# A nanobody against a kinesin light chain

The surface this nanobody covers is mostly helical: a stretch rich in glutamates, a neighboring helix that presents alanines and serines, and a hydrophobic patch between them. It belongs to a kinesin light chain from Triparma laevis f. longispina, and the sequence may represent just one domain. Every structure and binding effect here is a prediction from computer-generated interfaces, not a measurement.

Target sequence: MGKTHPDTLATVESLAIAYKAQKDYEKAEELYERALEGYEAQFGKDHEDTKRCAKNFKLCLKVSGNSERLAALISSYPGLVD

Starting nanobody: QVQLVESGGGSVQAGGSLRLSCAASGYTIRYMTMGWFRQAPGKEREGVAALRVHKGRTYYADSVKGRFTVSLDNAKNTVYLQMNSLKPEDTALYYCAARGLLVSDRLTAEVYDYWGQGTQVTVSA

Here is the predicted structure of the unmutated complex.
């Protein structure tokens, strides 16, 4: 399964959601980051799917309380502040 | 906002060594990707090395593998580029760059959001 194929990216993001639900935030955060990297590489930072993934990653980081990683996400996606 | 300040550039003879520093402020660099780029006169800016800080993963251009090493000092929020066995073709203005999180093409300048002003490295024959 290629990590940049659109179906592969959606699968990786779905795994992140499942790990978040299990409160395995370390795995969830790694998978969200991997998905976001793939969406950005395939579609660019401004694409609808990329922005949706970044917003979902932000929500995960807020729940997990990983403020350093949240700050790093926002530094690359400043629109998430609002 | 990340602010990046490079230092450590200078002139050396071929075969010599230099260590560049990139001091970061505004954010802790733990979850950032840090890159080193260089631009020689009349050439496009090219990626030299990168570090995914949180993972400790390093990436190098083929032209510098085995000669250049990226390292980290977490306490100083600083990344280093150790340049050994320098050649005249390494002469360039060297830039530190940063991006939040992981990027897929780590040696491509367009994926980086924050840039230092650069430090000159000159290698004489």

Numbering is sequential along each chain, without an antibody scheme. At the start, the binder's CDR1 lays Y27 on target A71 and S75, and Y31 on target N66, E68 and R69. In CDR2, K55 pairs with target E30, while CDR3 spans both helices.

## CDR3 across the two helices

The first variant, R52->S/S104->A, is predicted to boost binding greatly. Binder position 52 has no stable contact before or after. S104 packs on target E37 with a backbone hydrogen bond, whereas alanine only grazes E37 and A41. Elsewhere, binder M32 settles on target A72 and binder H54 gains a hydrogen bond to target E33. The loops may seat better, but neither substitution can be credited alone. Both carry forward into the best design so far.

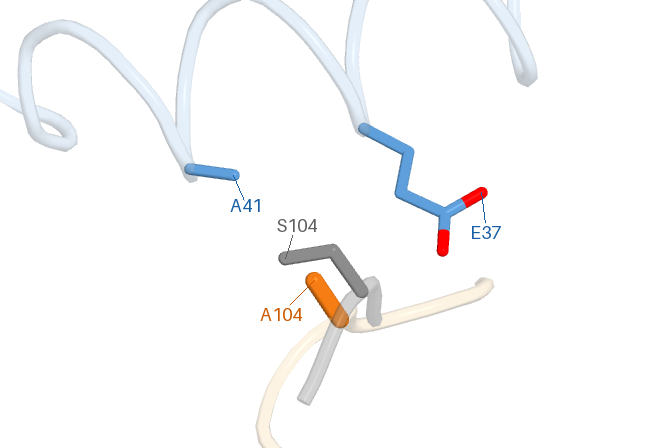
S104->A beside target E37 and A41, with the old side chain gray, the new one orange and target residues blue. The close-ups each come from a single predicted structure, whose polar contacts are dashed; the discussion ignores those that don't recur across predictions.

R99->Y is predicted to be strongly deleterious. The arginine forms a salt bridge with target E40 and a hydrogen bond to S76, despite the like charge of nearby K45. With tyrosine, no reliable pose emerges, plausibly because a rigid, neutral ring cannot replace that charge pairing.

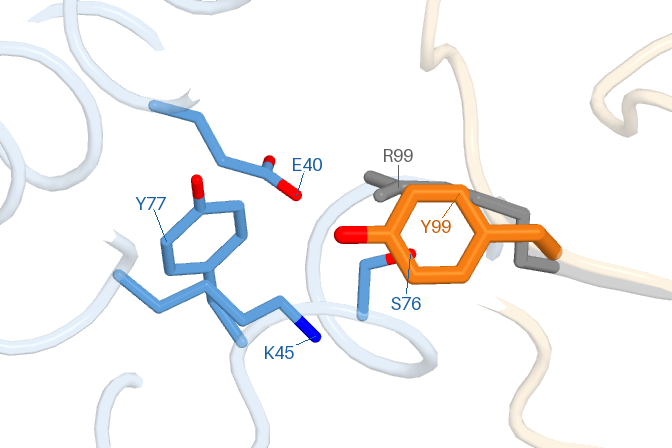
R99->Y laid onto the earlier design's pose, near target E40, K45, S76 and Y77.

With G100->W/A104->L, the nanobody is far less likely to bind, by the model. G100 hydrogen-bonds through its backbone to target S76, and A104 sits just off E37 and A41. The variant cannot be placed with confidence, and either added bulk could be responsible.

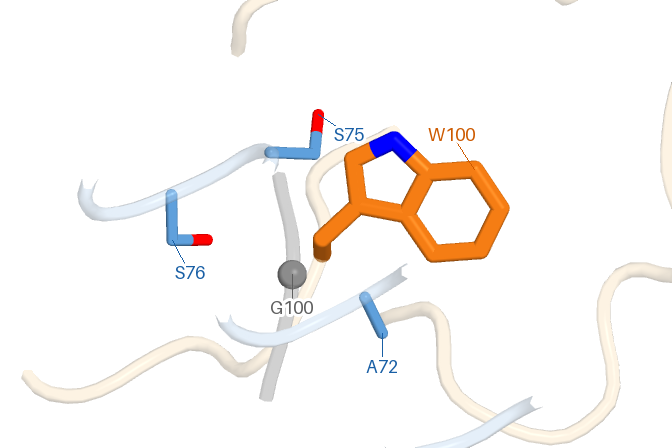
G100->W beside target A72, S75 and S76.

G100->A is predicted to diminish binding sharply. Alanine keeps the backbone bond and adds packing on target A72. Binder R30 and D113 gain contacts too, but binder Y31 loses target N66 and binder R99 loses its bond to target S76. A single methyl group seems enough to disturb the fit.

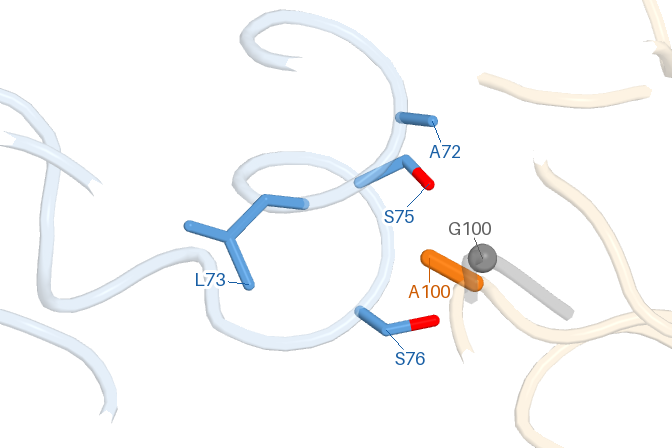
G100->A beside target A72, L73, S75 and S76.

## CDR2 and the central patch

H54->G is predicted to be very harmful. The histidine's hydrogen bond to target E33 disappears, and CDR1 loosens, losing T28's bond to target E68 and Y31's packing on target N66. New contacts from binder D113 to target S76 do not compensate. Glycine may also leave CDR2 too flexible.

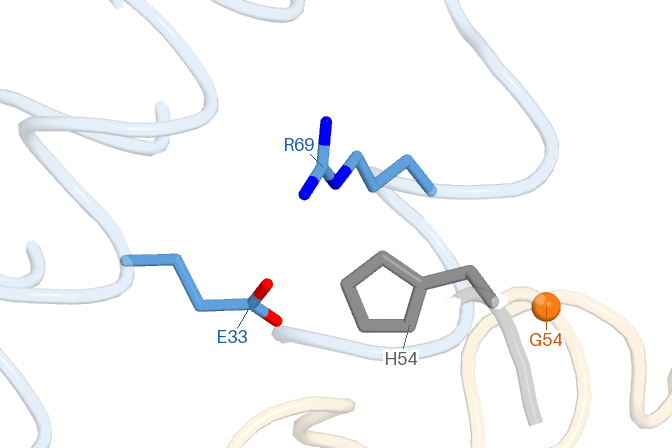
H54->G near target E33 and R69.

For L101->Y, the prediction is strongly deleterious. Leucine nestles against target E33, A72 and L73, while the tyrosine variant finds no dependable pose. This largely nonpolar site probably lacks room for a ring tipped with a hydroxyl.

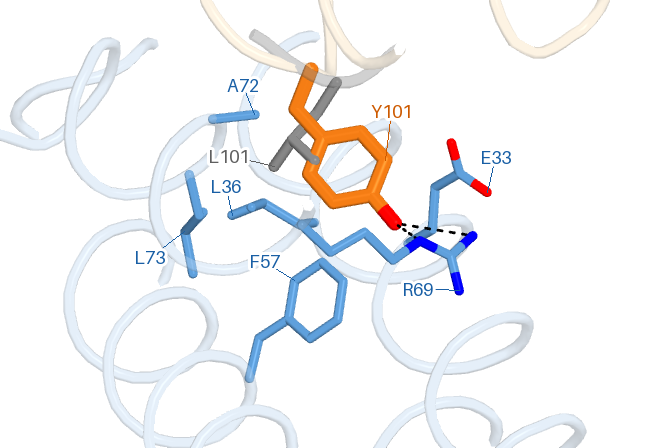
L101->Y among target E33, L36, F57, R69, A72 and L73.

M32->L/D113->W is predicted to diminish binding severely. Methionine rests on target A72, and the aspartate forms a salt bridge with target K45. The variant's placement is uncertain, so a branched chain at 32, a large neutral ring at 113, or both could be the cause.

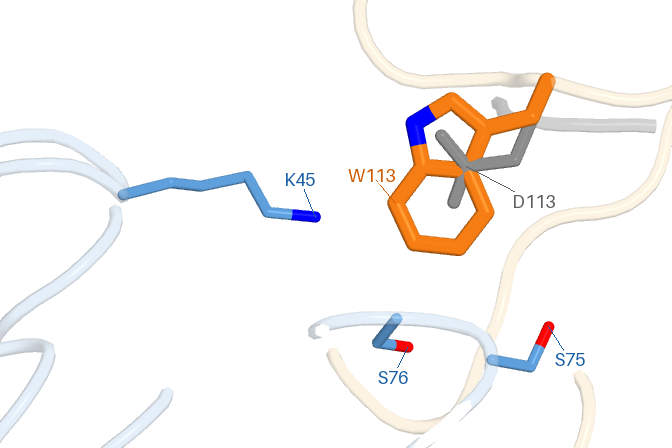
D113->W near target K45, S75 and S76.

By the model, V103->Y makes binding much less likely. Valine only brushes target E37 and E40, whereas tyrosine packs on E37, and binder K55, L101 and A104 gain contacts. However, binder Y31 lets go of target N66, and binder M32 of target A72. The ring may shift the nanobody at CDR1's expense.

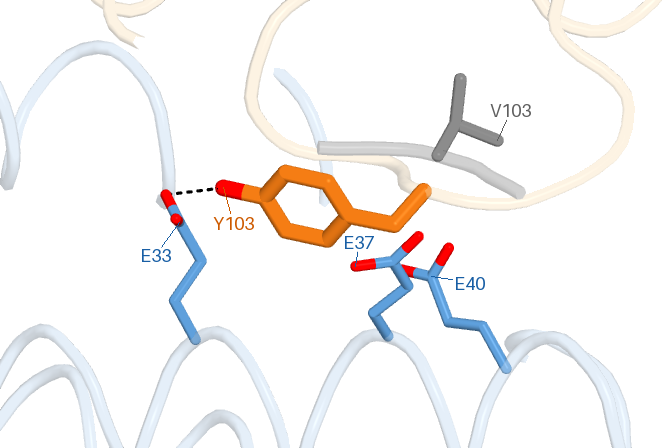
V103->Y beside target E33, E37 and E40.

## CDR1 and the flanks of CDR3

M32->F is predicted to be beneficial. Phenylalanine keeps methionine's packing on target A72 and extends it to S75. A flat ring plausibly covers these small helix residues better than a thin, flexible chain. It joins S52 and A104 in the best design so far.

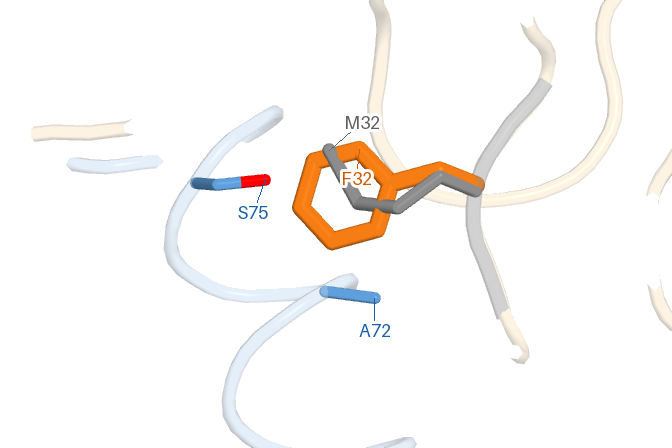
M32->F against target A72 and S75.

L102->Q/D113->N is predicted to be neutral. Glutamine retains leucine's backbone hydrogen bond and packing with target E33, but not its packing on E37, and binder F32 slips off target S75. In this design D113 only skims target K45, S75 and S76, as does asparagine, so its charge seems dispensable. The pair is not kept.

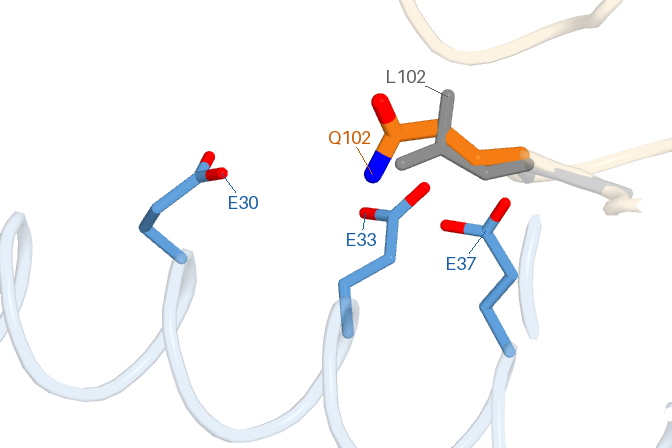
L102->Q near target E30, E33 and E37.

T28->K is predicted to be harmless, with no real gain, and threonine stays. Both side chains pack on target E68. Lysine could in principle pair with that glutamate, but no salt bridge appears.

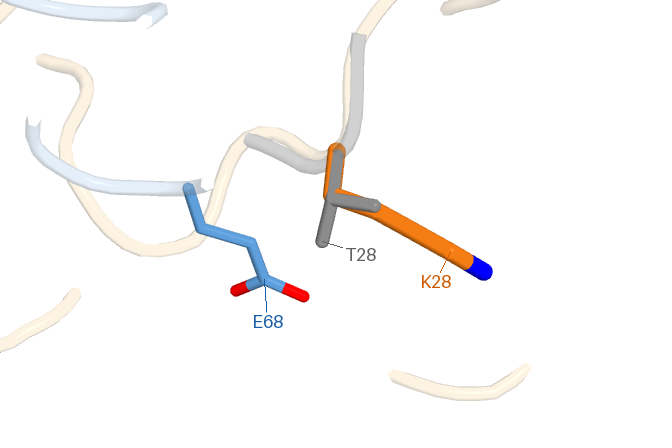
T28->K beside target E68.

T28->D/G100->L is predicted to be highly deleterious. Threonine's packing on target E68 and glycine's bond to target S76 give way to an unresolved pose. Aspartate might repel E68, but the earlier result with alanine at 100 suggests that leucine alone could account for the loss.

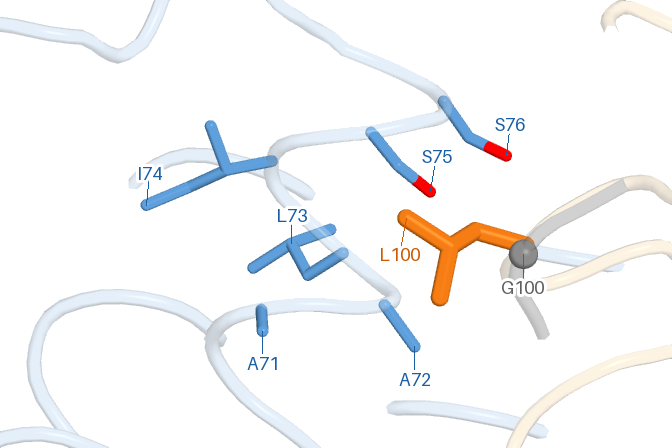
G100->L laid onto the earlier design's pose, along target A71 to S76.

Y31->L/R106->P leaves the nanobody much less likely to bind, by the model. Tyrosine hydrogen-bonds to target N66 and packs on N66, E68 and R69, while arginine forms a salt bridge with target E37. Neither replacement offers those polar interactions, and proline also constrains the backbone. No trustworthy pose results, and the two effects cannot be separated.

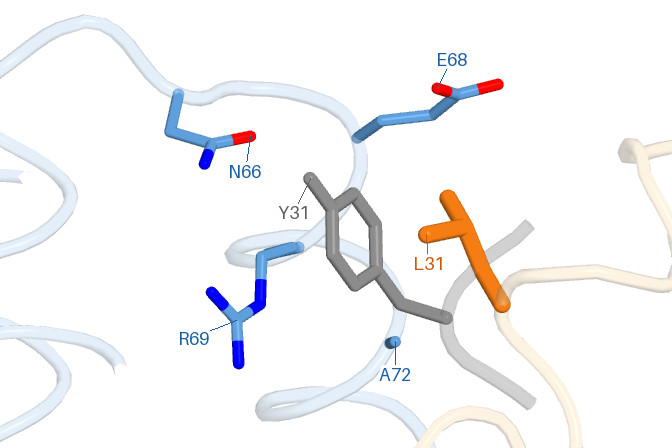
Y31->L near target N66, E68, R69 and A72.

## The middle of CDR3

L102->F is predicted to diminish binding. Phenylalanine keeps the backbone bond and packing with target E33 and loses E37. Glutamine loses that same contact in a neutral variant, so the contacts do not explain the drop, though a stiff ring may fit less easily.

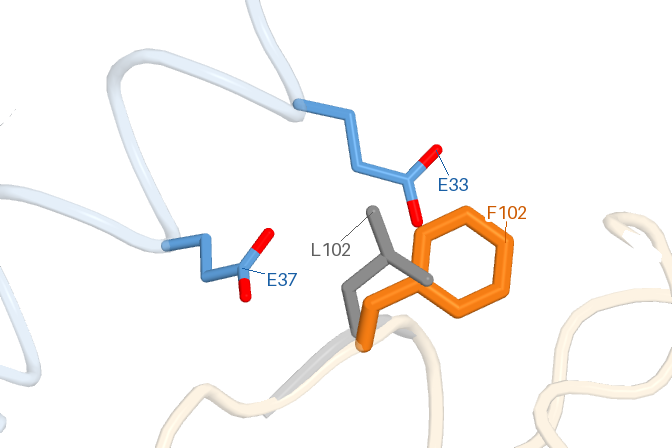
L102->F beside target E33 and E37.

R99->A/L101->V is predicted to be very harmful. Alanine cannot reproduce arginine's links to target E40 and S76, and valine is shorter than the leucine that here reaches target E33, F57, A72 and L73. The model settles on no clear pose, and either loss might suffice.

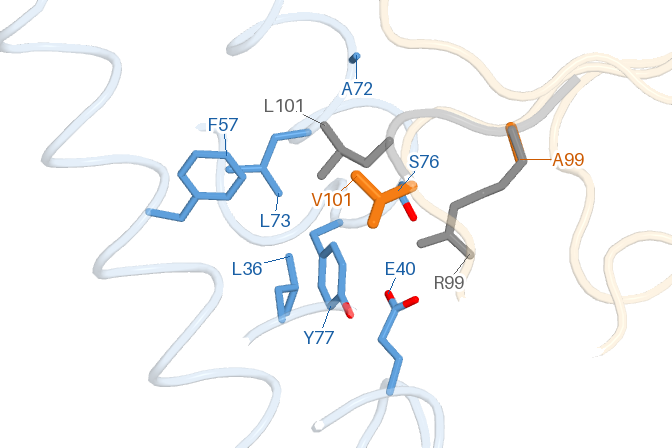
R99->A/L101->V among target L36, E40, F57, A72, L73, S76 and Y77.

G100->Q is predicted to diminish binding greatly. Glutamine packs on target A72 and S75, but the backbone bond to S76 is gone. Despite some new contacts elsewhere, binder Y27 leaves target A71, T28 leaves target E68, and Y31 loses its bond to target N66. Again, a side chain here appears to displace CDR1.

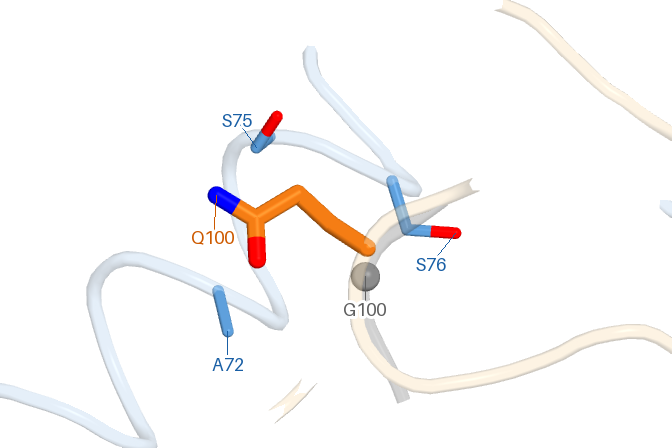
G100->Q beside target A72, S75 and S76.

For R99->Q/G100->A, the predicted effect is strongly deleterious, and the pose is uncertain. Glutamine cannot form arginine's salt bridge with target E40, and alanine probably crowds the spot where glycine bonds to target S76. Since G100->A alone is already predicted to be harmful, glutamine's share is unknown.

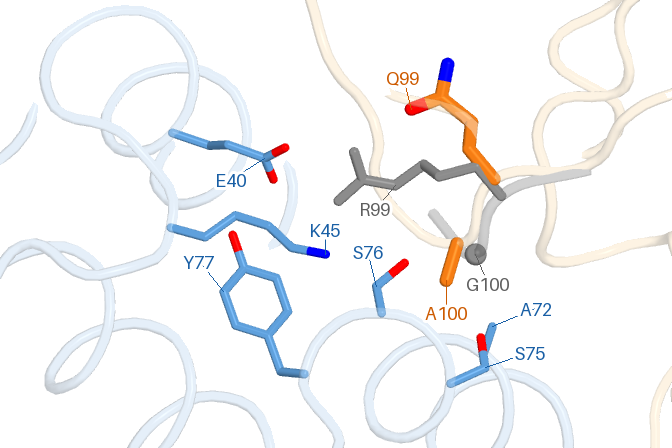
R99->Q/G100->A laid onto the earlier design's pose, near target E40, K45, A72, S75, S76 and Y77.

L102->M is predicted to be neutral, so leucine stays. Methionine holds the backbone bond and packing with target E33 while giving up E37, which suggests that this position accommodates a flexible chain.

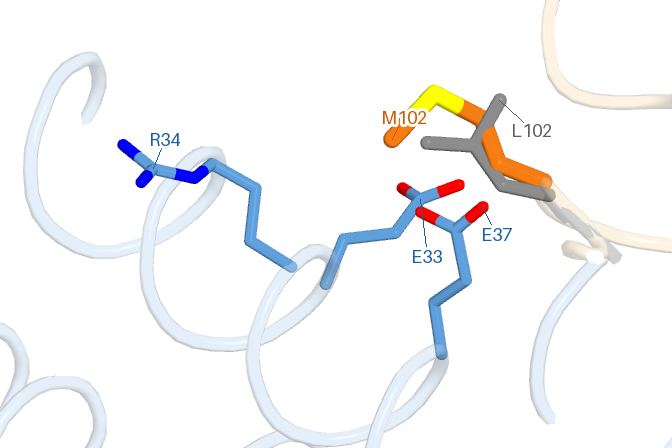
L102->M near target E33, R34 and E37.

## What this surface asks of a binder

The best design overall carries M32->F/R52->S/S104->A. It has a confidently modelled interface and is predicted to bind far better than the starting nanobody.

Final nanobody: QVQLVESGGGSVQAGGSLRLSCAASGYTIRYFTMGWFRQAPGKEREGVAALSVHKGRTYYADSVKGRFTVSLDNAKNTVYLQMNSLKPEDTALYYCAARGLLVADRLTAEVYDYWGQGTQVTVSA

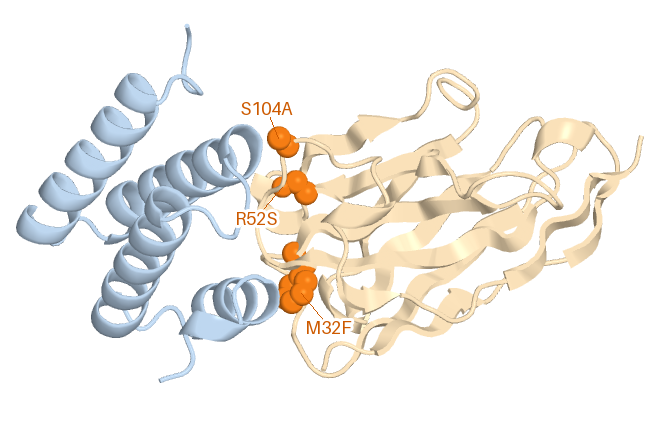
The final complex, with the target pale blue, the binder pale orange and side chains that differ from the start as orange spheres.

The predictions favor a CDR3 with arginine at 99 to meet target E40 and S76, glycine at 100 to lie close against the helix, and leucine at 101 for the patch around target F57, A72 and L73. In CDR1, they favor an aromatic ring at 32 over target A72 and S75, with Y31 seated on target N66. Binder K55 and R106 complement target E30 and E37, although neither is tested alone. H54 is worth keeping, even though its bond to target E33 is not evident in the final model, and S52 and A104 are supported as a pair.

There is some predicted latitude for lysine at binder position 28, methionine at 102, or glutamine at 102 together with asparagine at 113. The predictions argue against any side chain at 100, tyrosine at 99, and aromatic rings at 101 through 103. Above all, they disfavor new CDR3 contacts that come at the cost of CDR1's hold on the target.